The target was a DUF6922 domain-containing protein from unclassified Flavobacteriales.

Target sequence: MLIENLPKNIFWDIDFSRFDEIKNKRLIIERVFTMGDLADIHKTVQFYGIEIIKKEIVKAGFLDHKTLNWVSKLLSIPKTQFKCFIKIQSNQVHWNF

Starting minibinder sequence: QSSPSESEIISALLHILSIIAESGSEESRRLAREKSEDVREALEREASEEELEELYYEIARYV

Structure prediction before any mutation:
């Protein structure tokens, strides 16, 4: 079980006994990438596979500028493919934001 | 990065940090967290493949 091998302190708001790691993969991925260390990220990538990680992380709603920079490099994904970058780049919140 | 050599170095960095973190001591986990931050900062500033490789060998000294 992936979440049992991750720091419990970054999942303080989650009831693990009722938590589906497959159904909630985007939440886990976003939390680990924003609050975990690279060892935690490595475990998460091994669990879901790199293709799922890439698919989910570009859909993340909230990555700050620093996180976006190193994640883009880490996964070899251009920043322009990230949902949160598209919103920021178009003058703050562009979506008819 | 789609370049095989840079991608391989980044994968190796993740792996070596995982090894250190799983060695079991609190000091090793603290070291893994510290070096994880160093790697993230290097990635954030778009460190060169050569710099990432040097960082890998520095971290590998703790294995």
């Amino acid at each position: 079980m992936l979440i049992e091998n991750l720091p419990k302190n970054i999942f303080w708001d989650i009831d693990f006994s009722r938590f589906d790691e497959i159904k909630n993969k985007r939440l886990i991925i976003e939390r680990v990438f924003t609050m975990g260390d690279l060892a935690d990220i490595h475990k998460t990538v091994q669990f879901y596979g790199i293709e799922i990680i890439k698919k989910e992380i570009v859909k993340a709603g909230f990555l700050d500028h620093k996180t976006l920079n190193w994640v883009s490099k880490l996964l070899s994904i251009p920043k322009t493919q990230f949902k949160c970058f598209i919103k920021i780049q178009s003058n703050q919140v562009h979506w008819n934001f | 990065q789609s370049s095989p050599s840079e991608s391989e170095i980044i994968s190796a960095l993740l792996h070596i940090l995982s090894i250190i973190a799983e060695s079991g001591s609190e000091e090793s986990r603290r070291l893994a967290r510290e070096k994880s931050e160093d790697v993230r900062e290097a990635l954030e500033r778009e460190a060169s493949e050569e710099e990432l490789e040097e960082l890998y060998y520095e971290i590998a000294r703790y294995v």

The structures and binding effects described here were all computed, and only experiments could confirm them.

Round 1 made three mutations in the binder: leucine 17 to proline, serine 18 to alanine and leucine 43 to alanine. Together they were predicted to impair binding, and the starting design remained the reference, the best design so far and the basis for the next round. In that design, Leu17 and Ser18 on the first helix lay against the target's Leu38 and His42, respectively, while Leu43 on the second helix met the target's Trp70, Lys73 and Leu74. The mutant could not be placed on the target with confidence. Proline tends to break a helix, and alanine at position 43 would leave a hydrophobic patch poorly covered. Either could have contributed, but the combined result did not separate the three mutations.

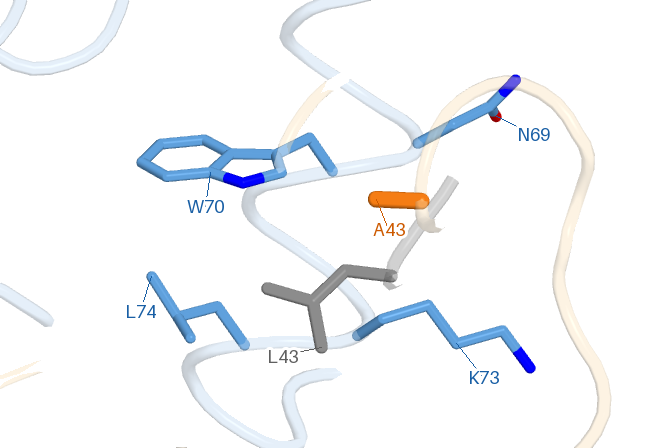
Leucine 43 to alanine near the target's Asn69, Trp70, Lys73 and Leu74, with the old side chain in gray, the new one in orange and target residues in blue. Each close-up shows one of several predicted models, with close polar atoms joined by dashes; some don't hold up in repeat predictions, and the text doesn't count them.

Round 2 changed leucine 14 to phenylalanine, glutamate 22 to glutamine and glutamate 44 to phenylalanine. The predicted effect was negative, and the reference was kept. The binder's Leu14 had nestled among the target's Leu38, His42 and Leu74, while Glu22 and Glu44 had rested against the target's Lys43 and Lys66. No reliable arrangement emerged for the new complex. A rigid aromatic ring may have fitted badly at position 14, and removing acidic groups beside target lysines may have cost some electrostatic attraction, although neither explanation was tested alone.

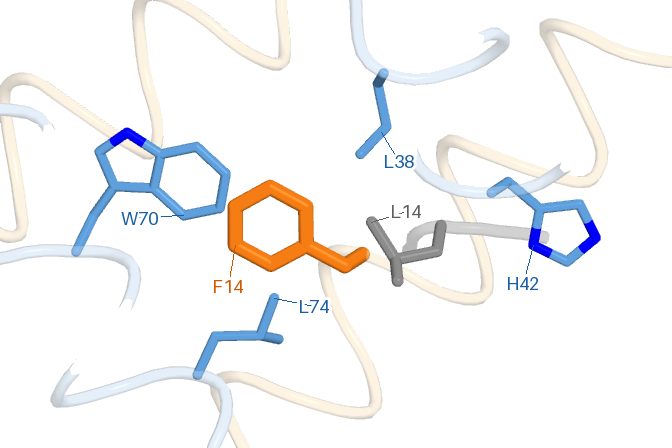
Leucine 14 to phenylalanine, shown with the target's Leu38, His42, Trp70 and Leu74.

In round 3, the single mutation of serine 18 to tryptophan was predicted to impair binding, so it was dropped. The binder's small serine had sat against the target's His42, whereas the tryptophan variant had no dependable binding geometry. The likely reason was crowding: where two helices approach closely, a large indole ring can hold them apart instead of adding useful contact.

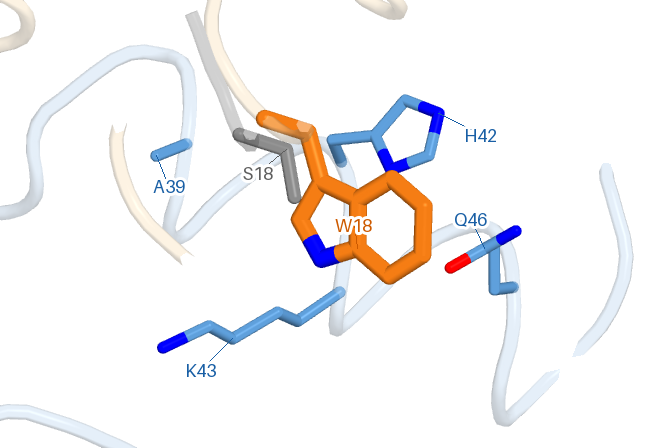
Serine 18 to tryptophan, with the target's Ala39, His42, Lys43 and Gln46.

Round 4 changed leucine 14 to glutamine, with a negative predicted effect that left the reference as it was. The leucine's fit against the target's Leu38, His42 and Leu74 gave way to a complex whose arrangement was uncertain. Glutamine is not far from leucine in size, but its amide needs hydrogen-bond partners when it leaves water. These largely nonpolar surroundings probably offered too few.

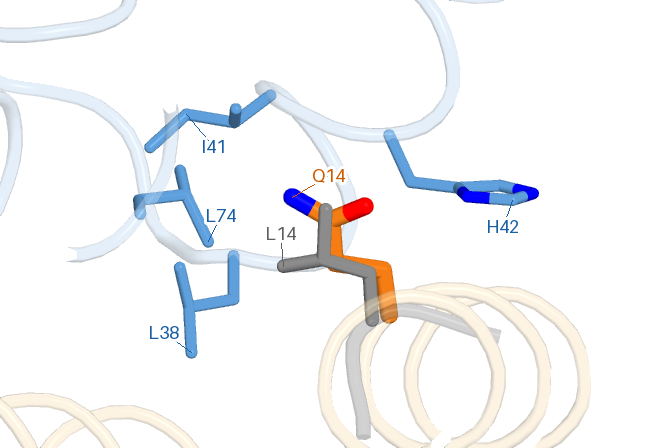
Leucine 14 to glutamine beside the target's Leu38, Ile41, His42 and Leu74.

Round 5 shortened glutamate 44 to aspartate. Predicted binding was essentially unchanged, and the mutation was not adopted. Like the glutamate, the binder's Asp44 leaned on the target's Lys66, and it also formed a hydrogen bond to the target's Asn69. An extra hydrogen bond need not bring a net gain, since both partners give up bonds to water to make it. This position on the second helix appeared to accept either acidic residue.

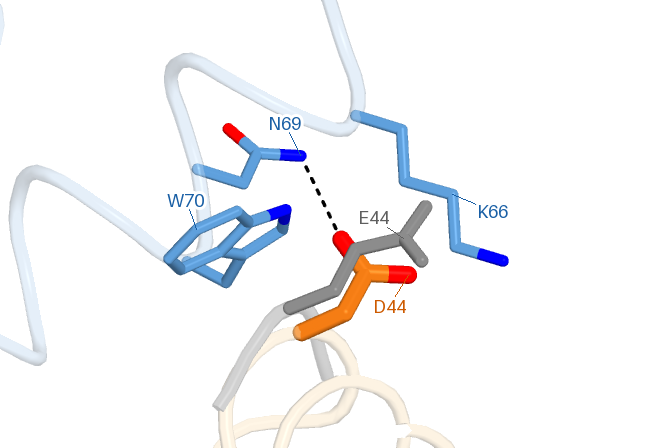
Glutamate 44 to aspartate, with the target's Lys66, Asn69 and Trp70.

Round 6 combined glutamine 1 to threonine, leucine 17 to valine and serine 18 to asparagine. The set was predicted to impair binding and was discarded. The binder's Gln1, at the tip of the chain, had made no lasting contact, but Leu17 and Ser18 had touched the target's Leu38 and His42. How the mutant would sit on the target was unclear. Valine has less reach than leucine, asparagine is bulkier than serine, and neither is a strong helix former. The neighboring pair was therefore the more plausible source of the loss, though this was only an inference.

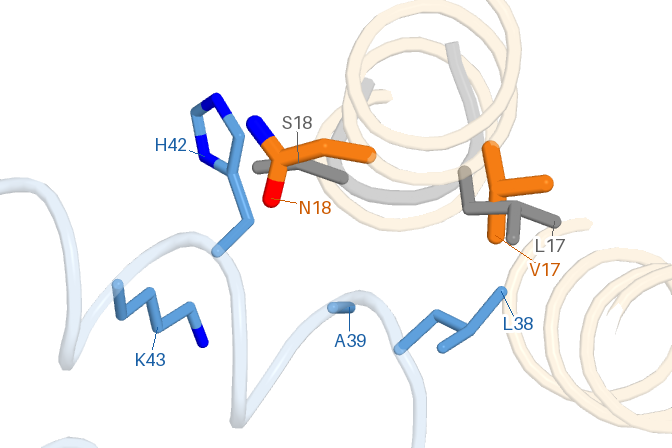
Serine 18 to asparagine and leucine 17 to valine, with the target's Leu38, Ala39, His42 and Lys43.

In round 7, alanine 32 to serine was predicted to improve binding by a large margin, and this design became the reference. The alanine, on the binder's second helix, had no persistent contact with the target. The serine only grazed the target's Ala39, while the binder's Leu14 lost its contact with the target's Leu38. These small changes did not explain so large a gain. A hydroxyl group at the rim of the interface might have subtly altered how the helices settled, but no new hydrogen bond was seen to support that idea.

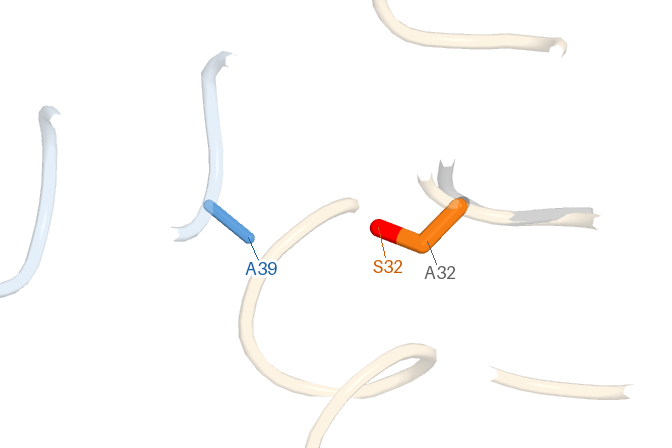
Alanine 32 to serine next to the target's Ala39.

Round 8 introduced glutamine 1 to leucine, serine 36 to arginine and glutamate 44 to lysine into the new reference. The predicted effect was strongly negative, and none was retained. The binder's Ser36 had fitted against the target's Asp37 and Leu38 and formed a hydrogen bond to the backbone of Leu38. Glu44 had lain against the target's Lys66, and Gln1 had no steady partner. The variant lacked a well-defined position on the target. Arginine was probably hard to accommodate where a serine had approached the backbone so closely, and Lys44 would have put a positive charge beside another. The blame could not be divided among the mutations.

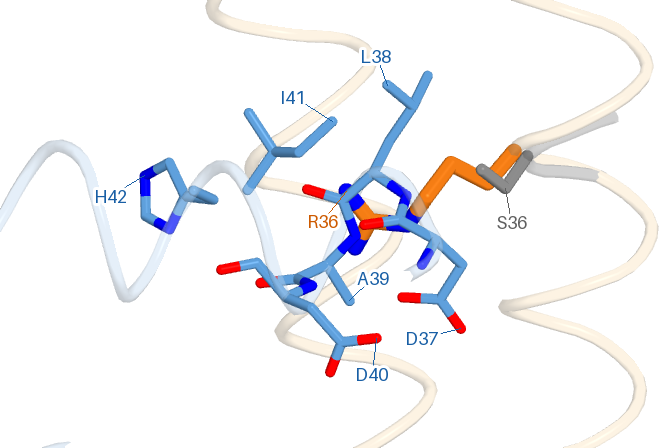
Serine 36 to arginine, with the variant laid onto the earlier design's pose beside the target's Asp37, Leu38, Ala39, Asp40, Ile41 and His42.

Round 9 changed serine 2 to asparagine, which had a neutral predicted effect and was not carried forward. The serine, in the binder's N-terminal tail, had formed a hydrogen bond with the target's Ser76, whereas the asparagine made no consistent contact. Losing this bond at no apparent cost suggested that it contributed little, as is common for exposed bonds made by flexible chain ends.

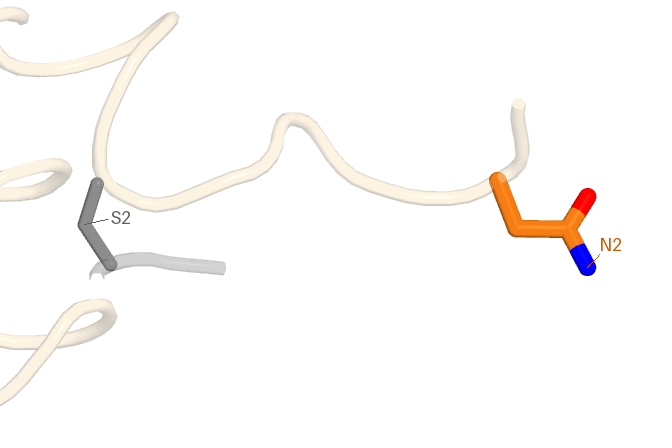
Serine 2 to asparagine, with the old binder laid onto the new pose and no target residue close enough to be drawn.

In round 10, leucine 14 to methionine was predicted to impair binding, and the leucine stayed. Methionine kept the contacts with the target's His42 and Leu74 and also reached its Ile41. Elsewhere, the binder's Glu44 gained contact with the target's Trp70, and its Arg33 lost contact with the target's Asp37. Reaching further did not mean fitting better: methionine is flexible and may have filled the site less snugly than branched leucine. Taken with the glutamine result, this suggested that position 14 depended on shape as well as hydrophobicity.

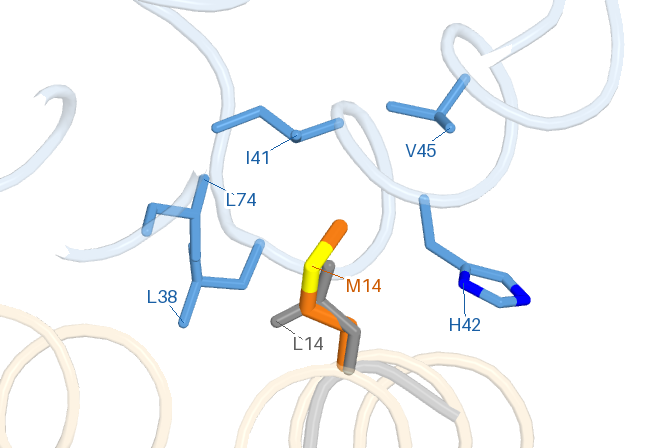
Leucine 14 to methionine among the target's Leu38, Ile41, His42, Val45 and Leu74.

Round 11 tested leucine 17 to valine alone. Its predicted effect was negative, so the reference did not change. Valine still touched the target's Leu38, but the binder's nearby Leu14 shifted, picking up the target's Leu38 and Ile41 while losing Leu74. The shorter side chain may have let the first helix settle differently, and valine's lower helix propensity could have added to the cost. The result also made valine a plausible contributor to the loss in round 6.

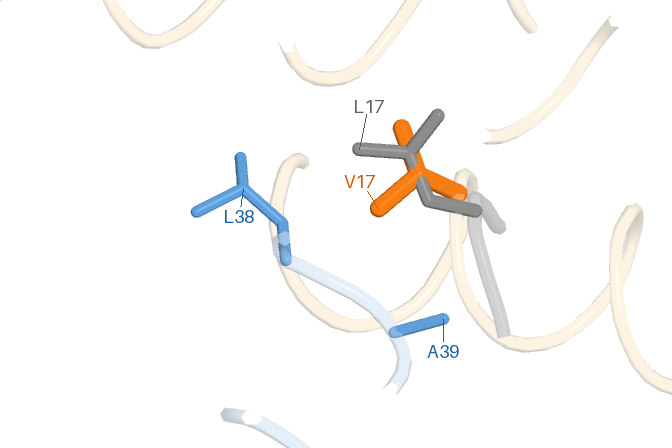
Leucine 17 to valine, with the target's Leu38 and Ala39.

Round 12 changed glutamate 46 to arginine. This mutation was predicted to improve binding and joined Ser32 in the reference. The glutamate, in the loop after the binder's second helix, had not engaged the target in any stable way. Arginine lay along the target's Lys73 and formed a hydrogen bond to the backbone of its Asn69. It also came near the target's Lys79, an unfavorable pairing of positive charges. The new packing and hydrogen bond apparently outweighed that repulsion, a result that charge matching alone would have missed.

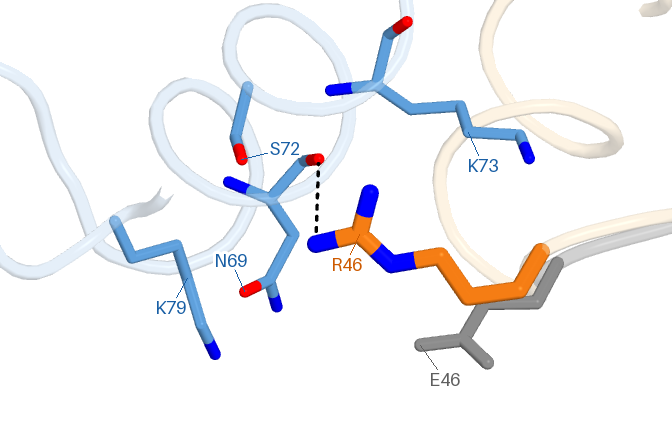
Glutamate 46 to arginine, with the target's Asn69, Ser72, Lys73 and Lys79.

Round 13 brought together serine 18 to alanine, arginine 40 to lysine and tyrosine 62 to histidine. The predicted effect was positive, and all three entered the reference. The binder's Ala18 kept the contact with the target's His42 and added one with Ala39. Lys40 did what the arginine had done, forming a hydrogen bond to the backbone of the target's Gly36 and resting against Leu38 and Trp70. Position 62, on the third helix, had no regular target contact before or after. Alanine is small and favors helices, which made it an attractive explanation, but no variant isolated its effect. Its presence here did suggest that the trouble in round 1 had come from the other two mutations.

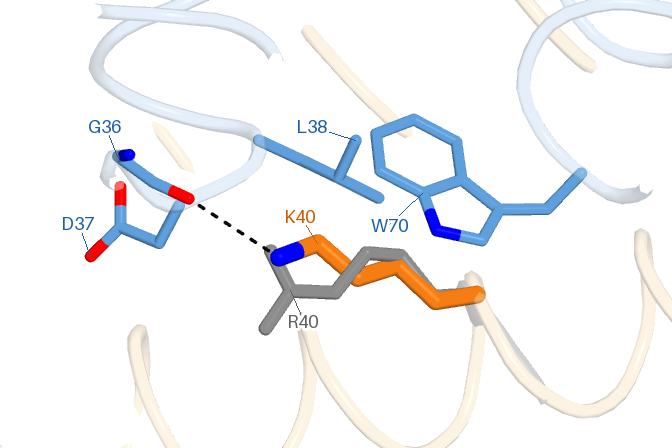
Arginine 40 to lysine, with the target's Gly36, Asp37, Leu38 and Trp70.

In round 14, leucine 43 to tyrosine was predicted to impair binding severely and was rejected. The binder's leucine had fitted against the target's Trp70, Lys73 and Leu74, but with tyrosine no convincing complex was obtained. An aromatic ring might seem a natural partner for tryptophan, yet tyrosine is longer and flatter than leucine and ends in a polar hydroxyl. The site probably could not accommodate that shape.

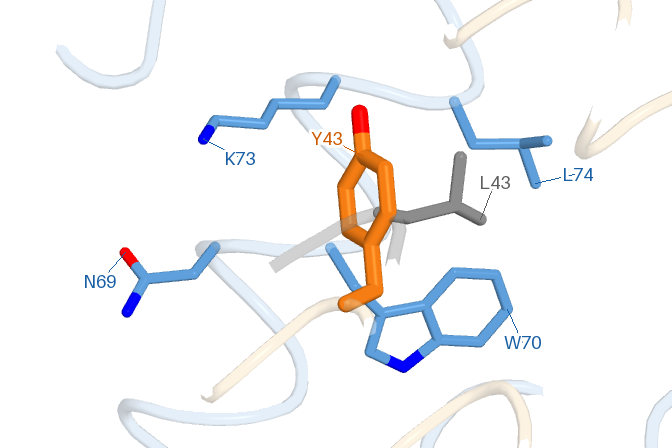
Leucine 43 to tyrosine beside the target's Asn69, Trp70, Lys73 and Leu74.

Round 15 made the mutations glutamate 22 to tryptophan, serine 36 to isoleucine and lysine 40 to methionine. Their predicted effect was strongly negative, and the reference stood. The binder's Glu22 had only brushed the target's Lys43, but Ser36 and Lys40 had formed hydrogen bonds to the backbone of the target's Leu38 and Gly36. The mutant's placement could not be established. Isoleucine and methionine side chains cannot donate such bonds, so the added hydrophobic surface may have come at the price of two polar anchors. The bulky tryptophan could also have played a part.

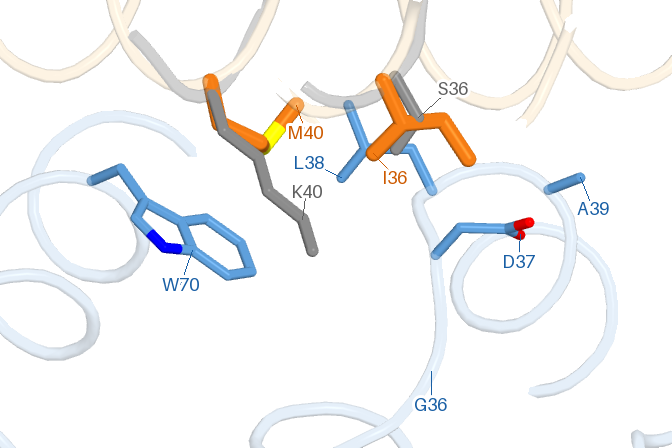
Lysine 40 to methionine and serine 36 to isoleucine, with the variant laid onto the earlier design's pose beside the target's Gly36, Asp37, Leu38, Ala39 and Trp70.

Round 16 changed glutamate 41 to aspartate. It made no appreciable difference to predicted binding and was not kept. Neither side chain at this position on the binder's second helix held a contact with the target, and the charge was preserved, so the mutation had little to disturb.

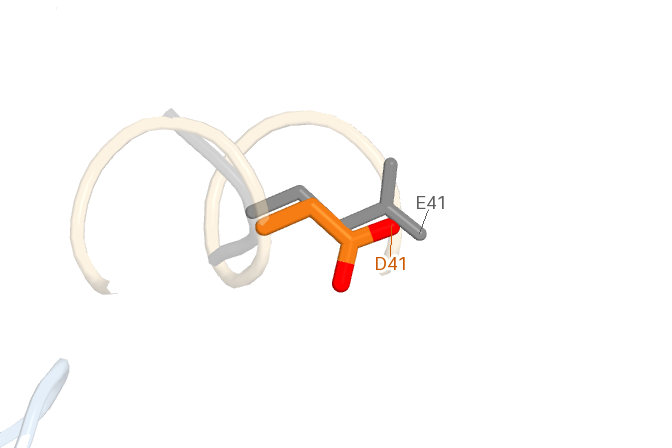
Glutamate 41 to aspartate, with no target residue near enough to be drawn.

The best design overall was the reference established in round 13. It carried serine 18 to alanine, alanine 32 to serine, arginine 40 to lysine, glutamate 46 to arginine and tyrosine 62 to histidine. Its interface was modelled with confidence, and its predicted binding was far better than that of the starting design.

Final sequence: QSSPSESEIISALLHILAIIAESGSEESRRLSREKSEDVKEALERRASEEELEELYYEIARHV

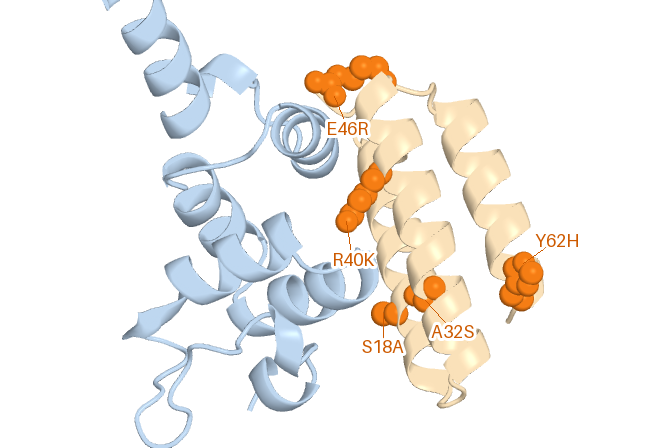
The whole final complex, with the target in pale blue, the binder in pale orange and the side chains that differ from the start as orange spheres.

The predictions favored a binder that covered the target's Leu38, His42, Trp70 and Leu74 with well-fitted aliphatic side chains. Leucines at binder positions 14, 17 and 43 formed this core, supported by Ile10 and Val39, and each was preferred to every single replacement tried. Position 18, facing the target's Ala39 and His42, suited a small residue such as alanine or serine. Hydrogen bonds to the target's backbone surrounded the core, from serine at binder position 36, lysine or arginine at 40 and arginine at 46. At the edges, either acidic residue served at position 44 beside the target's Lys66, and the binder's Glu6 kept a salt bridge with the target's Lys73, though its importance was not tested. Serine at 32 gave the largest predicted gain, without a clear structural reason or a steady contact in the final model.

The predictions argued against a large ring at binder position 18 or 43, a polar or more flexible side chain at 14, and a shorter, beta-branched one at 17. They also disfavored proline in the first helix and bulky replacements for Ser36 or a nonpolar one for Lys40, although that evidence came only from combined mutations.